Designing an antibody Fv against a DUF86 domain-containing protein

The starting design is an antibody Fv that sits against a helical surface of a DUF86 domain-containing protein from Cyanophyceae. All structures and outcomes here are computed, with a predicted interface score judging each trial in place of an assay.

Target: MERDKAFILDALIFAERILEFTAEMDEKMFANDLKTQAAVLYEISVLGEAMRRISPEFQKQHSEIPYRKIIGMRNKLVHNYDGINIKLVWSVIQTNIPELIDQFKTIVSLQKP

Starting design: VH: QVQLQESGPGLVKPSETLSLTCTVSGFSINYKHLHWVRQAPGKGLEWLGVIRKFGVTYYNTPFTSRLTISVDTSKNQFSLKLSSVTAADTAVYYCARYTYALGLHWGQGTLVTVSS VL: EIVLTQSPDFQSVTPKEKVTITCRASQSVAYFLHWYQQKPDQSPKLLIKHASRLRSGIPSRFSGSGSGTDFTLTINSLEAEDAATYYCQQDLIKEITFGQGTKLEIK

Structure prediction before any mutation:
């Protein structure tokens, strides 16, 4: 339980960094910024790792989080050609990441000894 | 480039409804997190509520019976109604847009005085 | 509801001195604690997001620290333009709250 909440807090850090890195960008700017692309992909990878470490018991309690989808997200964003699917990454930044942050915050706020 | 501007009557009589509109320019308010915050003269900031996508609202507990926040996407506006006002509701009212990266982006505020 | 309590409520300070303002939350807000500056007749302005992350364009004399329930805003070497009211704010939960404010004046 305590370890699972720590992994949720880590996931929040990684997700918030993604939004911070891209805060002043549109899709065109993002497509031309190789450093930011690499930074975003790194954060998505460690976000997935945090989700993978969450215990099965915690996952059942918080089944609203799409753990398998998040864990597999890195593979969907990086093709066999060593290319980045820019449109898909941008869509993830604009829609999925904000929603995950809200879900993680809800989980963190419900725990109070 | 993004601007929020509050508008409405500066004077409201006790027991009546305070009604304000926030006009947004620079982007569509559709699916945005849109807040109202107020500040009584010489006092601190008081969050009133938020409207989110699909019209979902969350109100500060003391205001749940008196407060309505709504959106008109065709006019790119959202609004505040506070019923049964008293002198204690005299304040500068701010509208604001929230983003996860940059926090609240505030309008200039408008003073509303509740007086006979 | 998460109550934020700032200290002090008011402080008169000499230029170039270090100023420390604290914010205590009634329950953990993790790092979801932010600091705003409000000058007279102006809207609040974000200084620090997520406890310690200084917003672009804000002077480096401003810093923040803390997590959980205890947070600190520090102004290293106060300048005359820093006379203002400072608010902490949490957004861990959807019902956001502000601290009561700390007013700084220059001696």
């Amino acid at each position: 339980m305590e370890r699972d909440k720590a992994f949720i807090l880590d996931a929040l850090i990684f997700a918030e960094r993604i939004l911070e890195f891209t805060a002043e960008m549109d899709e065109k700017m993002f497509a031309n910024d190789l450093k930011t692309q690499a930074a975003v992909l790194y954060e998505i990878s460690v976000l997935g790792e945090a989700m993978r470490r969450i215990s099965p018991e915690f996952q059942k309690q918080h089944s609203e989080i799409p753990y398998r989808k998040i864990i597999g997200m890195r593979n969907k964003l990086v093709h066999n050609y060593d290319g980045i699917n820019i449109k898909l990454v941008w869509s993830v930044i604009q829609t999925n990441i904000p929603e995950l942050i809200d879900q993680f915050k809800t989980i963190v706020s419900l725990q109070k000894p | 480039q993004v601007q929020l501007q509050e508008s409405g009557p500066g004077l409201v009589k006790p027991s009546e409804t305070l009604s304000l509109t926030c006009t947004v320019s620079g982007f569509s308010i559709n699916y945005k997190h849109l807040h109202w915050v107020r500040q009584a003269p010489g006092k601190g900031l008081e969050w009133l509520g938020v409207i989110r996508k699909f019209g979902v609202t969350y109100y500060n507990t003391p205001f749940t019976s008196r407060l309505t926040i709504s959106v008109d996407t065709s006019k790119n506006q959202f609004s505040l109604k506070l019923s049964s006002v008293t002198a204690a509701d005299t304040a500068v009212y701010y509208c604001a847009r929230y983003t996860y990266a940059l926090g609240l982006h505030w309008g200039q505020g408008t003073l509303v005085t509740v007086s006979s | 509801e998460i109550v934020l309590t700032q200290s002090p409520d008011f402080q008169s300070v000499t230029p170039k001195e270090k100023v420390t303002i604290t914010c205590r939350a009634s329950q953990s807000v993790a790092y979801f604690l932010h600091w705003y500056q409000q000058k007279p007749d102006q809207s609040p302005k974000l200084l620090i997001k997520h406890a310690s992350r200084l917003r672009s364009g804000i002077p480096s004399r401003f810093s923040g620290s803390g997590s959980g329930t205890d947070f600190t805003l520090t102004i290293n070497s106060l300048e005359a333009e820093d006379a203002a009211t400072y608010y902490c704010q949490q957004d861990l939960i959807k019902e956001i709250t502000f601290g009561q404010g700390t007013k700084l004046e220059i001696k």

HC and LC mark the binder's heavy and light chains, each numbered sequentially. HC Tyr100 lies against target Leu19, Pro98, Ile101 and Asp102, and HC Ala101 also meets Leu19. LC Tyr31, Phe32, His50 and Leu92 cover a patch spanning target Leu12, Ile13, Glu16, Lys105, Val108 and Ser109. Salt bridges join HC Arg52 to target Asp102, LC Arg53 to target Glu20, and LC Asp91 to target Lys105.

1. Problem: HC Tyr100 rests on target Leu19, Pro98 and Ile101 and hydrogen-bonds to Asp102. What does HC Y100R do? Solution: It is expected to reduce affinity greatly, and no reliable pose emerges. Arginine could pair with the aspartate, but probably cannot replace an aromatic ring on this largely nonpolar patch. The starting design remains the working design.

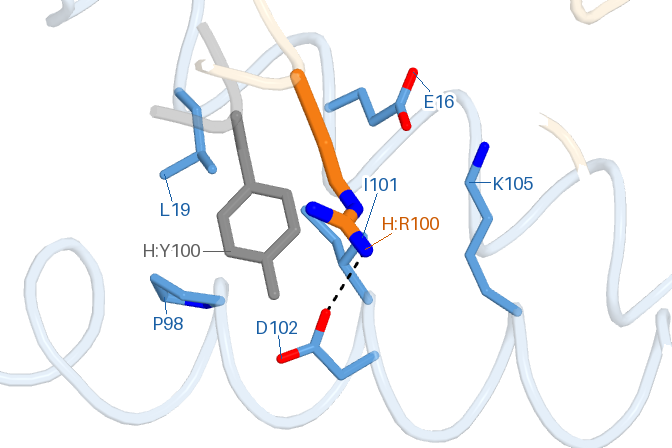
HC Y100R, with the old side chain gray, the new one orange, and target residues including Leu19, Pro98, Ile101 and Asp102 blue. Throughout, dashed lines are the polar contacts of just the one model drawn; the description keeps to bonds found in a majority of the models.

2. Problem: LC Tyr31 touches target Ile13 and hydrogen-bonds to the backbone of Leu12 and Ile13, while LC Arg53 pairs with target Glu20. How do LC Y31D and R53H fare? Solution: The variant is a far poorer predicted binder, cannot be placed with confidence, and is dropped. Aspartate may be repelled by target Glu16, and mostly neutral histidine would weaken the salt bridge. Either could be responsible.

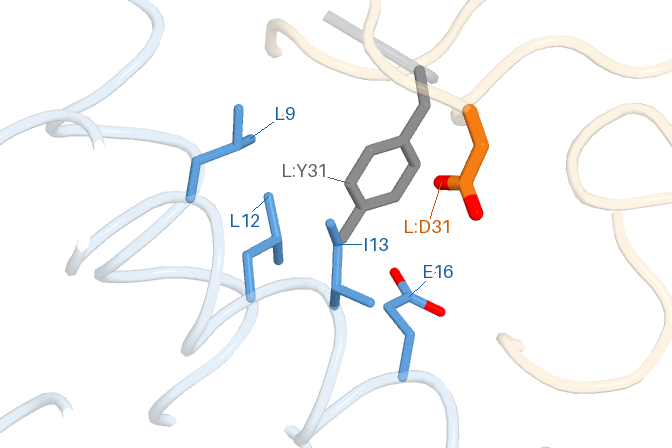
LC Y31D beside target Leu9, Leu12, Ile13 and Glu16.

3. Problem: LC His50 hydrogen-bonds to target Glu16, and LC Asp91 holds target Lys105 through both its backbone and its charge. What follows from LC H50Y with D91W? Solution: The pair is predicted to impair binding severely and is discarded. With no dependable pose to inspect, crowding by the larger rings is only a guess.

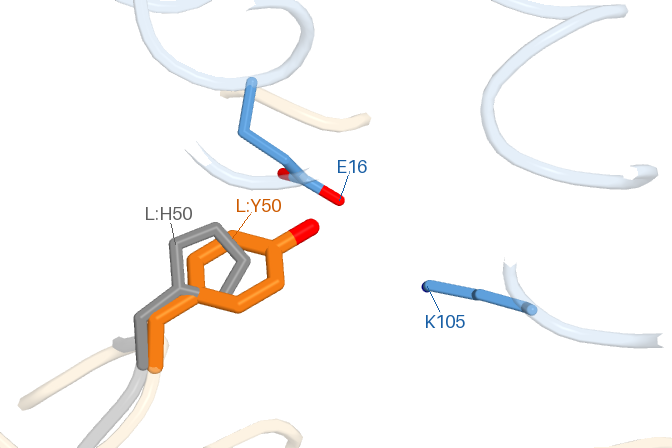
LC H50Y, laid onto the earlier design's pose, near target Glu16 and Lys105.

4. Problem: HC Thr99 has no steady target contact, LC Tyr31 engages target Leu12 and Ile13, and LC Arg53 pairs with target Glu20. What happens with HC T99S plus LC Y31R and R53K? Solution: This design is far inferior by the score and is not kept. Its placement is uncertain, so contacts cannot show which substitution is responsible.

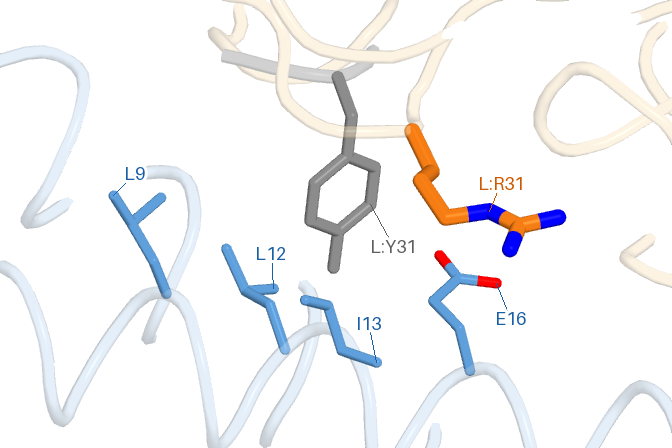
LC Y31R near target Leu9, Leu12, Ile13 and Glu16.

5. Problem: LC Phe32 nestles among target Leu12, Glu16 and Lys105. Does LC F32Y make a difference? Solution: The variant is predicted to bind more tightly and becomes the working design. The ring keeps its neighbours and gains a hydrogen bond to target Glu16, so the added hydroxyl is the likely cause. Elsewhere, HC Tyr100 trades target Ile101 for Glu20, and LC Asp91 loses its salt bridge.

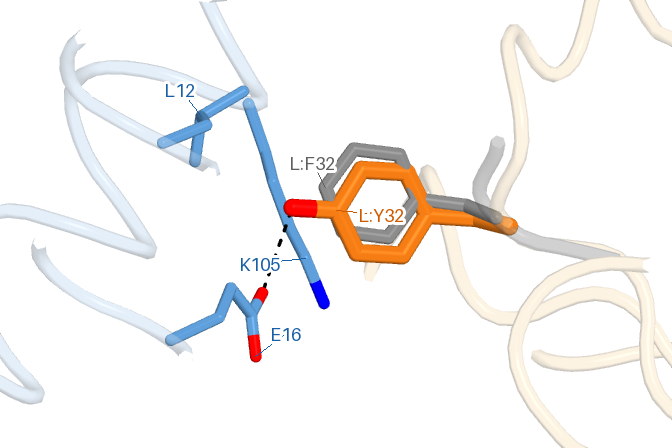
LC F32Y among target Leu12, Glu16 and Lys105.

6. Problem: HC Lys53 only grazes target Gln94 and Thr95, and HC Tyr98 makes no lasting contact. What comes of HC K53Q with Y98E? Solution: Predicted affinity is about the same, and the working design stands. Neither new residue holds the target, which probably explains the tolerance, although HC Tyr100 loses its contact with target Glu20.

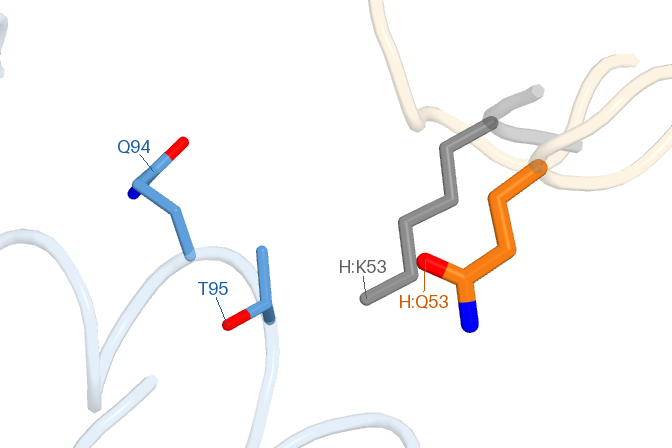
HC K53Q near target Gln94 and Thr95.

7. Problem: HC Lys53 still brushes target Gln94 and Thr95, while HC Ala101 now lacks a steady contact. How does HC K53Q with A101G compare? Solution: The pair is expected to enhance affinity, and both substitutions are carried forward. HC Gln53 has no firm partner, and HC Gly101 lightly touches target Glu20. HC Tyr100 returns from target Glu20 to Ile101, and HC Leu102 meets target Glu24. Glycine may let the loop settle differently, though its effect is not isolated.

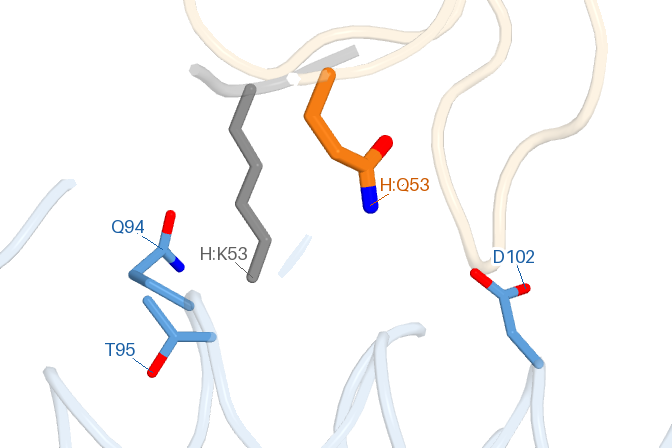
HC K53Q with target Gln94, Thr95 and Asp102.

8. Problem: LC Tyr32 lies against target Leu12, Glu16 and Lys105, hydrogen-bonding to Glu16. What is the effect of LC Y32G? Solution: The variant is predicted to bind far more weakly, yields no trustworthy pose, and is set aside. Removing the ring and its hydroxyl probably leaves a gap in the interface.

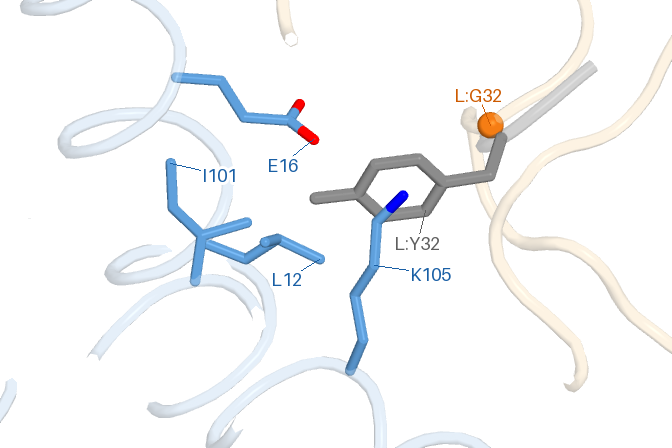
LC Y32G beside target Leu12, Glu16, Ile101 and Lys105.

9. Problem: LC Tyr32 hydrogen-bonds to target Glu16, the LC Asp91 backbone bonds to target Lys105, and LC Leu92 covers target Lys105, Val108 and Ser109. What do LC Y32F, D91N and L92V do together? Solution: They give a much poorer predicted binder with no settled pose, and none is kept. Phenylalanine undoes the substitution from trial 5, and the shorter valine may lose packing, but the three effects cannot be separated.

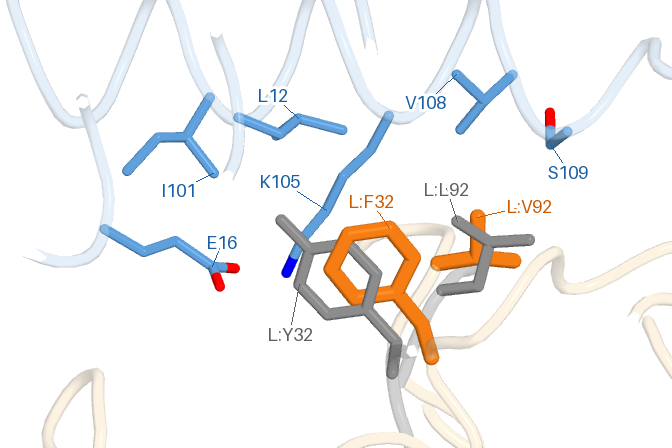
LC Y32F and L92V with target Leu12, Glu16, Lys105, Val108 and Ser109.

10. Problem: HC His33 has no stable contact, and LC Lys94 just reaches target Thr106. How do HC H33F and LC K94R fare? Solution: They are predicted to impair binding and are dropped. HC Phe33 finds no steady partner, and LC Arg94 skims target Asp102. Target Glu24 exchanges HC Leu102 for a salt bridge with HC Arg97. These contacts do not readily explain the decline.

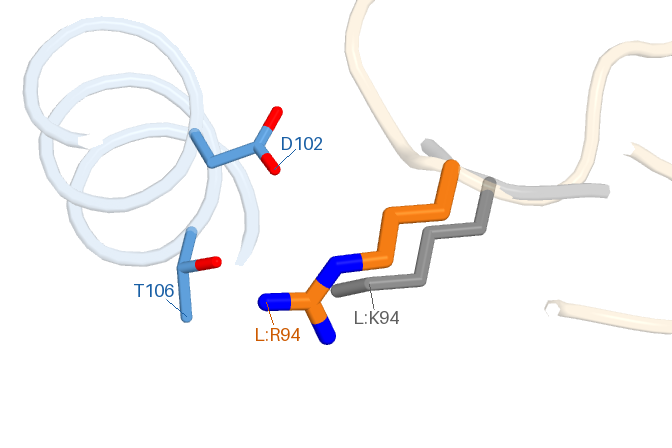
LC K94R near target Asp102 and Thr106.

11. Problem: LC Tyr31 rests on target Ile13 and bonds to its backbone, LC Arg53 pairs with target Glu20, and LC Ile96 has no regular contact. What results from LC Y31R, R53K and I96W? Solution: The variant is roughly level by the score, so the working design stays. LC Arg31 forms a salt bridge with target Glu16, LC Lys53 keeps the one with target Glu20, and LC Trp96 stays unengaged. HC Tyr100 leaves target Ile101 for Glu16 and Glu20. Gains and losses may cancel.

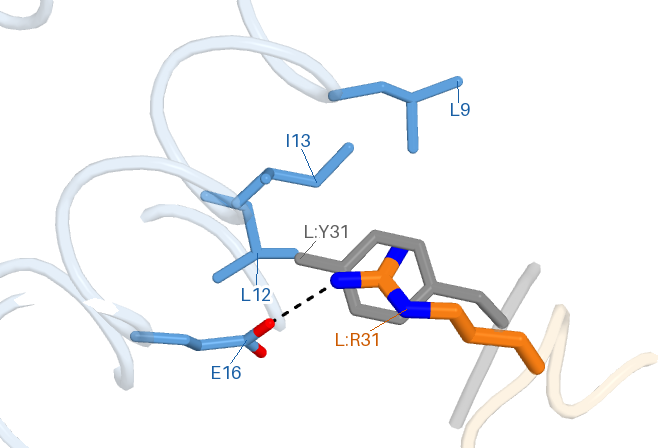
LC Y31R with target Leu9, Leu12, Ile13 and Glu16.

12. Problem: LC Lys49, in the framework, and LC Arg53 both pair with target Glu20, while the LC Asp91 backbone bonds to target Lys105. What about LC K49R, R53N and D91Y? Solution: The set is expected to reduce affinity sharply and is rejected. LC Arg49 keeps its salt bridge, LC Asn53 makes none, and LC Tyr91 scarcely reaches target Lys105. LC Tyr32 loses target Leu12, and LC Leu92 loses target Lys105 and Val108. These losses probably outweigh new contacts with target Glu16, Met25 and Gln94.

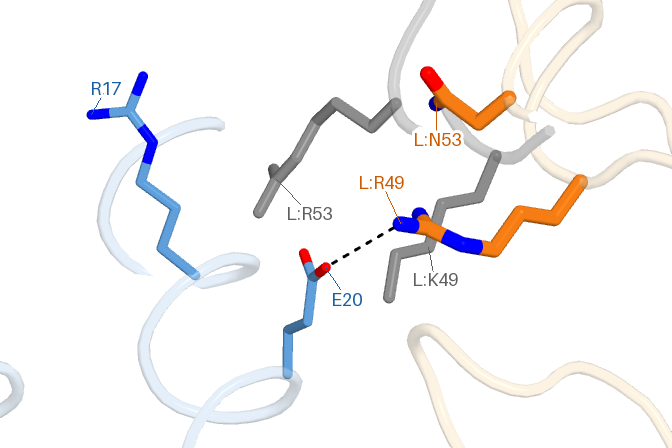
LC K49R and R53N near target Arg17 and Glu20.

13. Problem: LC Leu92 sits on target Lys105, Val108 and Ser109. How does LC L92M compare? Solution: It is inferior by the score, so leucine stays. Methionine retains target Lys105 and Val108 but loses Ser109, suggesting that branched leucine fits this surface better than a flexible, unbranched chain.

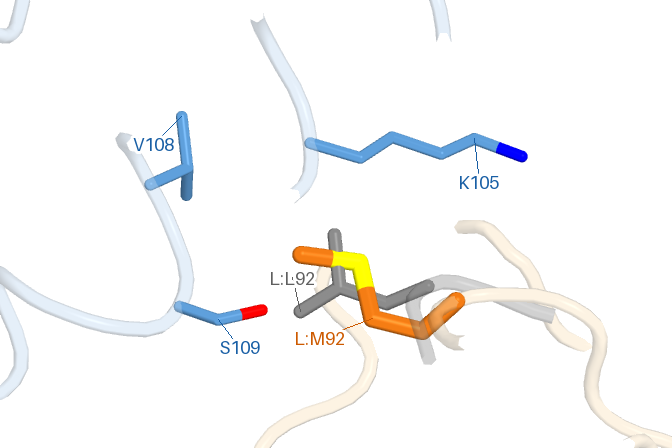
LC L92M against target Lys105, Val108 and Ser109.

14. Problem: HC Lys32 makes no consistent target contact. What does HC K32Y do? Solution: Predicted binding is essentially unchanged, and the substitution is not adopted. Tyrosine does not engage the target either, so this side chain probably contributes little.

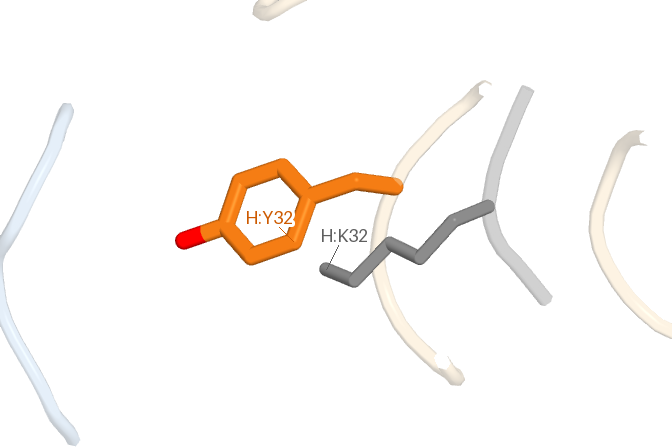
HC K32Y, with no target residue close enough to draw.

15. Problem: HC Asn30 and Thr99 lack steady contacts, while LC Tyr31 touches target Ile13 and bonds to its backbone. What follows from HC N30S and T99S with LC Y31R? Solution: The combination is predicted to improve binding and becomes the working design. LC Arg31 both lies on target Ile13 and pairs with Glu16. HC Ser30 stays free, and HC Ser99 brushes target Ala23 and Glu24. Target Glu24 loses HC Leu102 but gains HC Phe27 and a salt bridge with HC Arg97, while LC Lys49 releases target Glu20. The new charge pairs may help, but no single substitution earns the credit. HC T99S and LC Y31R also appear in trial 4, so context seems to matter.

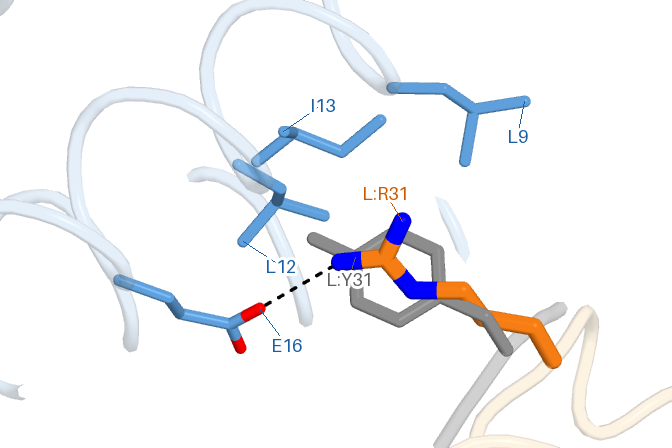
LC Y31R alongside target Leu9, Leu12, Ile13 and Glu16.

The best design overall comes from trial 15 and carries HC N30S, K53Q, T99S and A101G with LC Y31R and F32Y. It is a far better predicted binder than the start, and its interface is modelled with moderate confidence.

Final design: VH: QVQLQESGPGLVKPSETLSLTCTVSGFSISYKHLHWVRQAPGKGLEWLGVIRQFGVTYYNTPFTSRLTISVDTSKNQFSLKLSSVTAADTAVYYCARYSYGLGLHWGQGTLVTVSS VL: EIVLTQSPDFQSVTPKEKVTITCRASQSVARYLHWYQQKPDQSPKLLIKHASRLRSGIPSRFSGSGSGTDFTLTINSLEAEDAATYYCQQDLIKEITFGQGTKLEIK

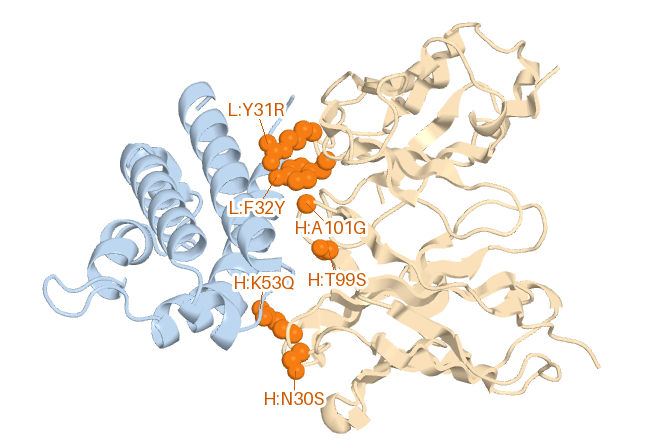
The final complex, with the target pale blue, the binder pale orange, and side chains that differ from the start as orange spheres.

The predictions favor a binder that combines close packing with partners for this target's acidic residues. The packing calls for an aromatic ring at HC 100 over target Leu19 and Ile101, tyrosine at LC 32 to cover target Leu12 and hydrogen-bond to Glu16, and leucine at LC 92 against target Lys105, Val108 and Ser109. Around these, HC Arg52, HC Arg97 and LC Arg53 meet target Asp102, Glu24 and Glu20, respectively. Arginine at LC 31 can pair with target Glu16, though it accompanies a predicted gain in only one combination.

The predictions disfavor arginine at HC 100, glycine at LC 32 and methionine at LC 92. Less directly, since these changes come only in combinations, they argue against putting an acid at LC 31, removing the positive charge at LC 53, or replacing LC Asp91, whose backbone holds target Lys105.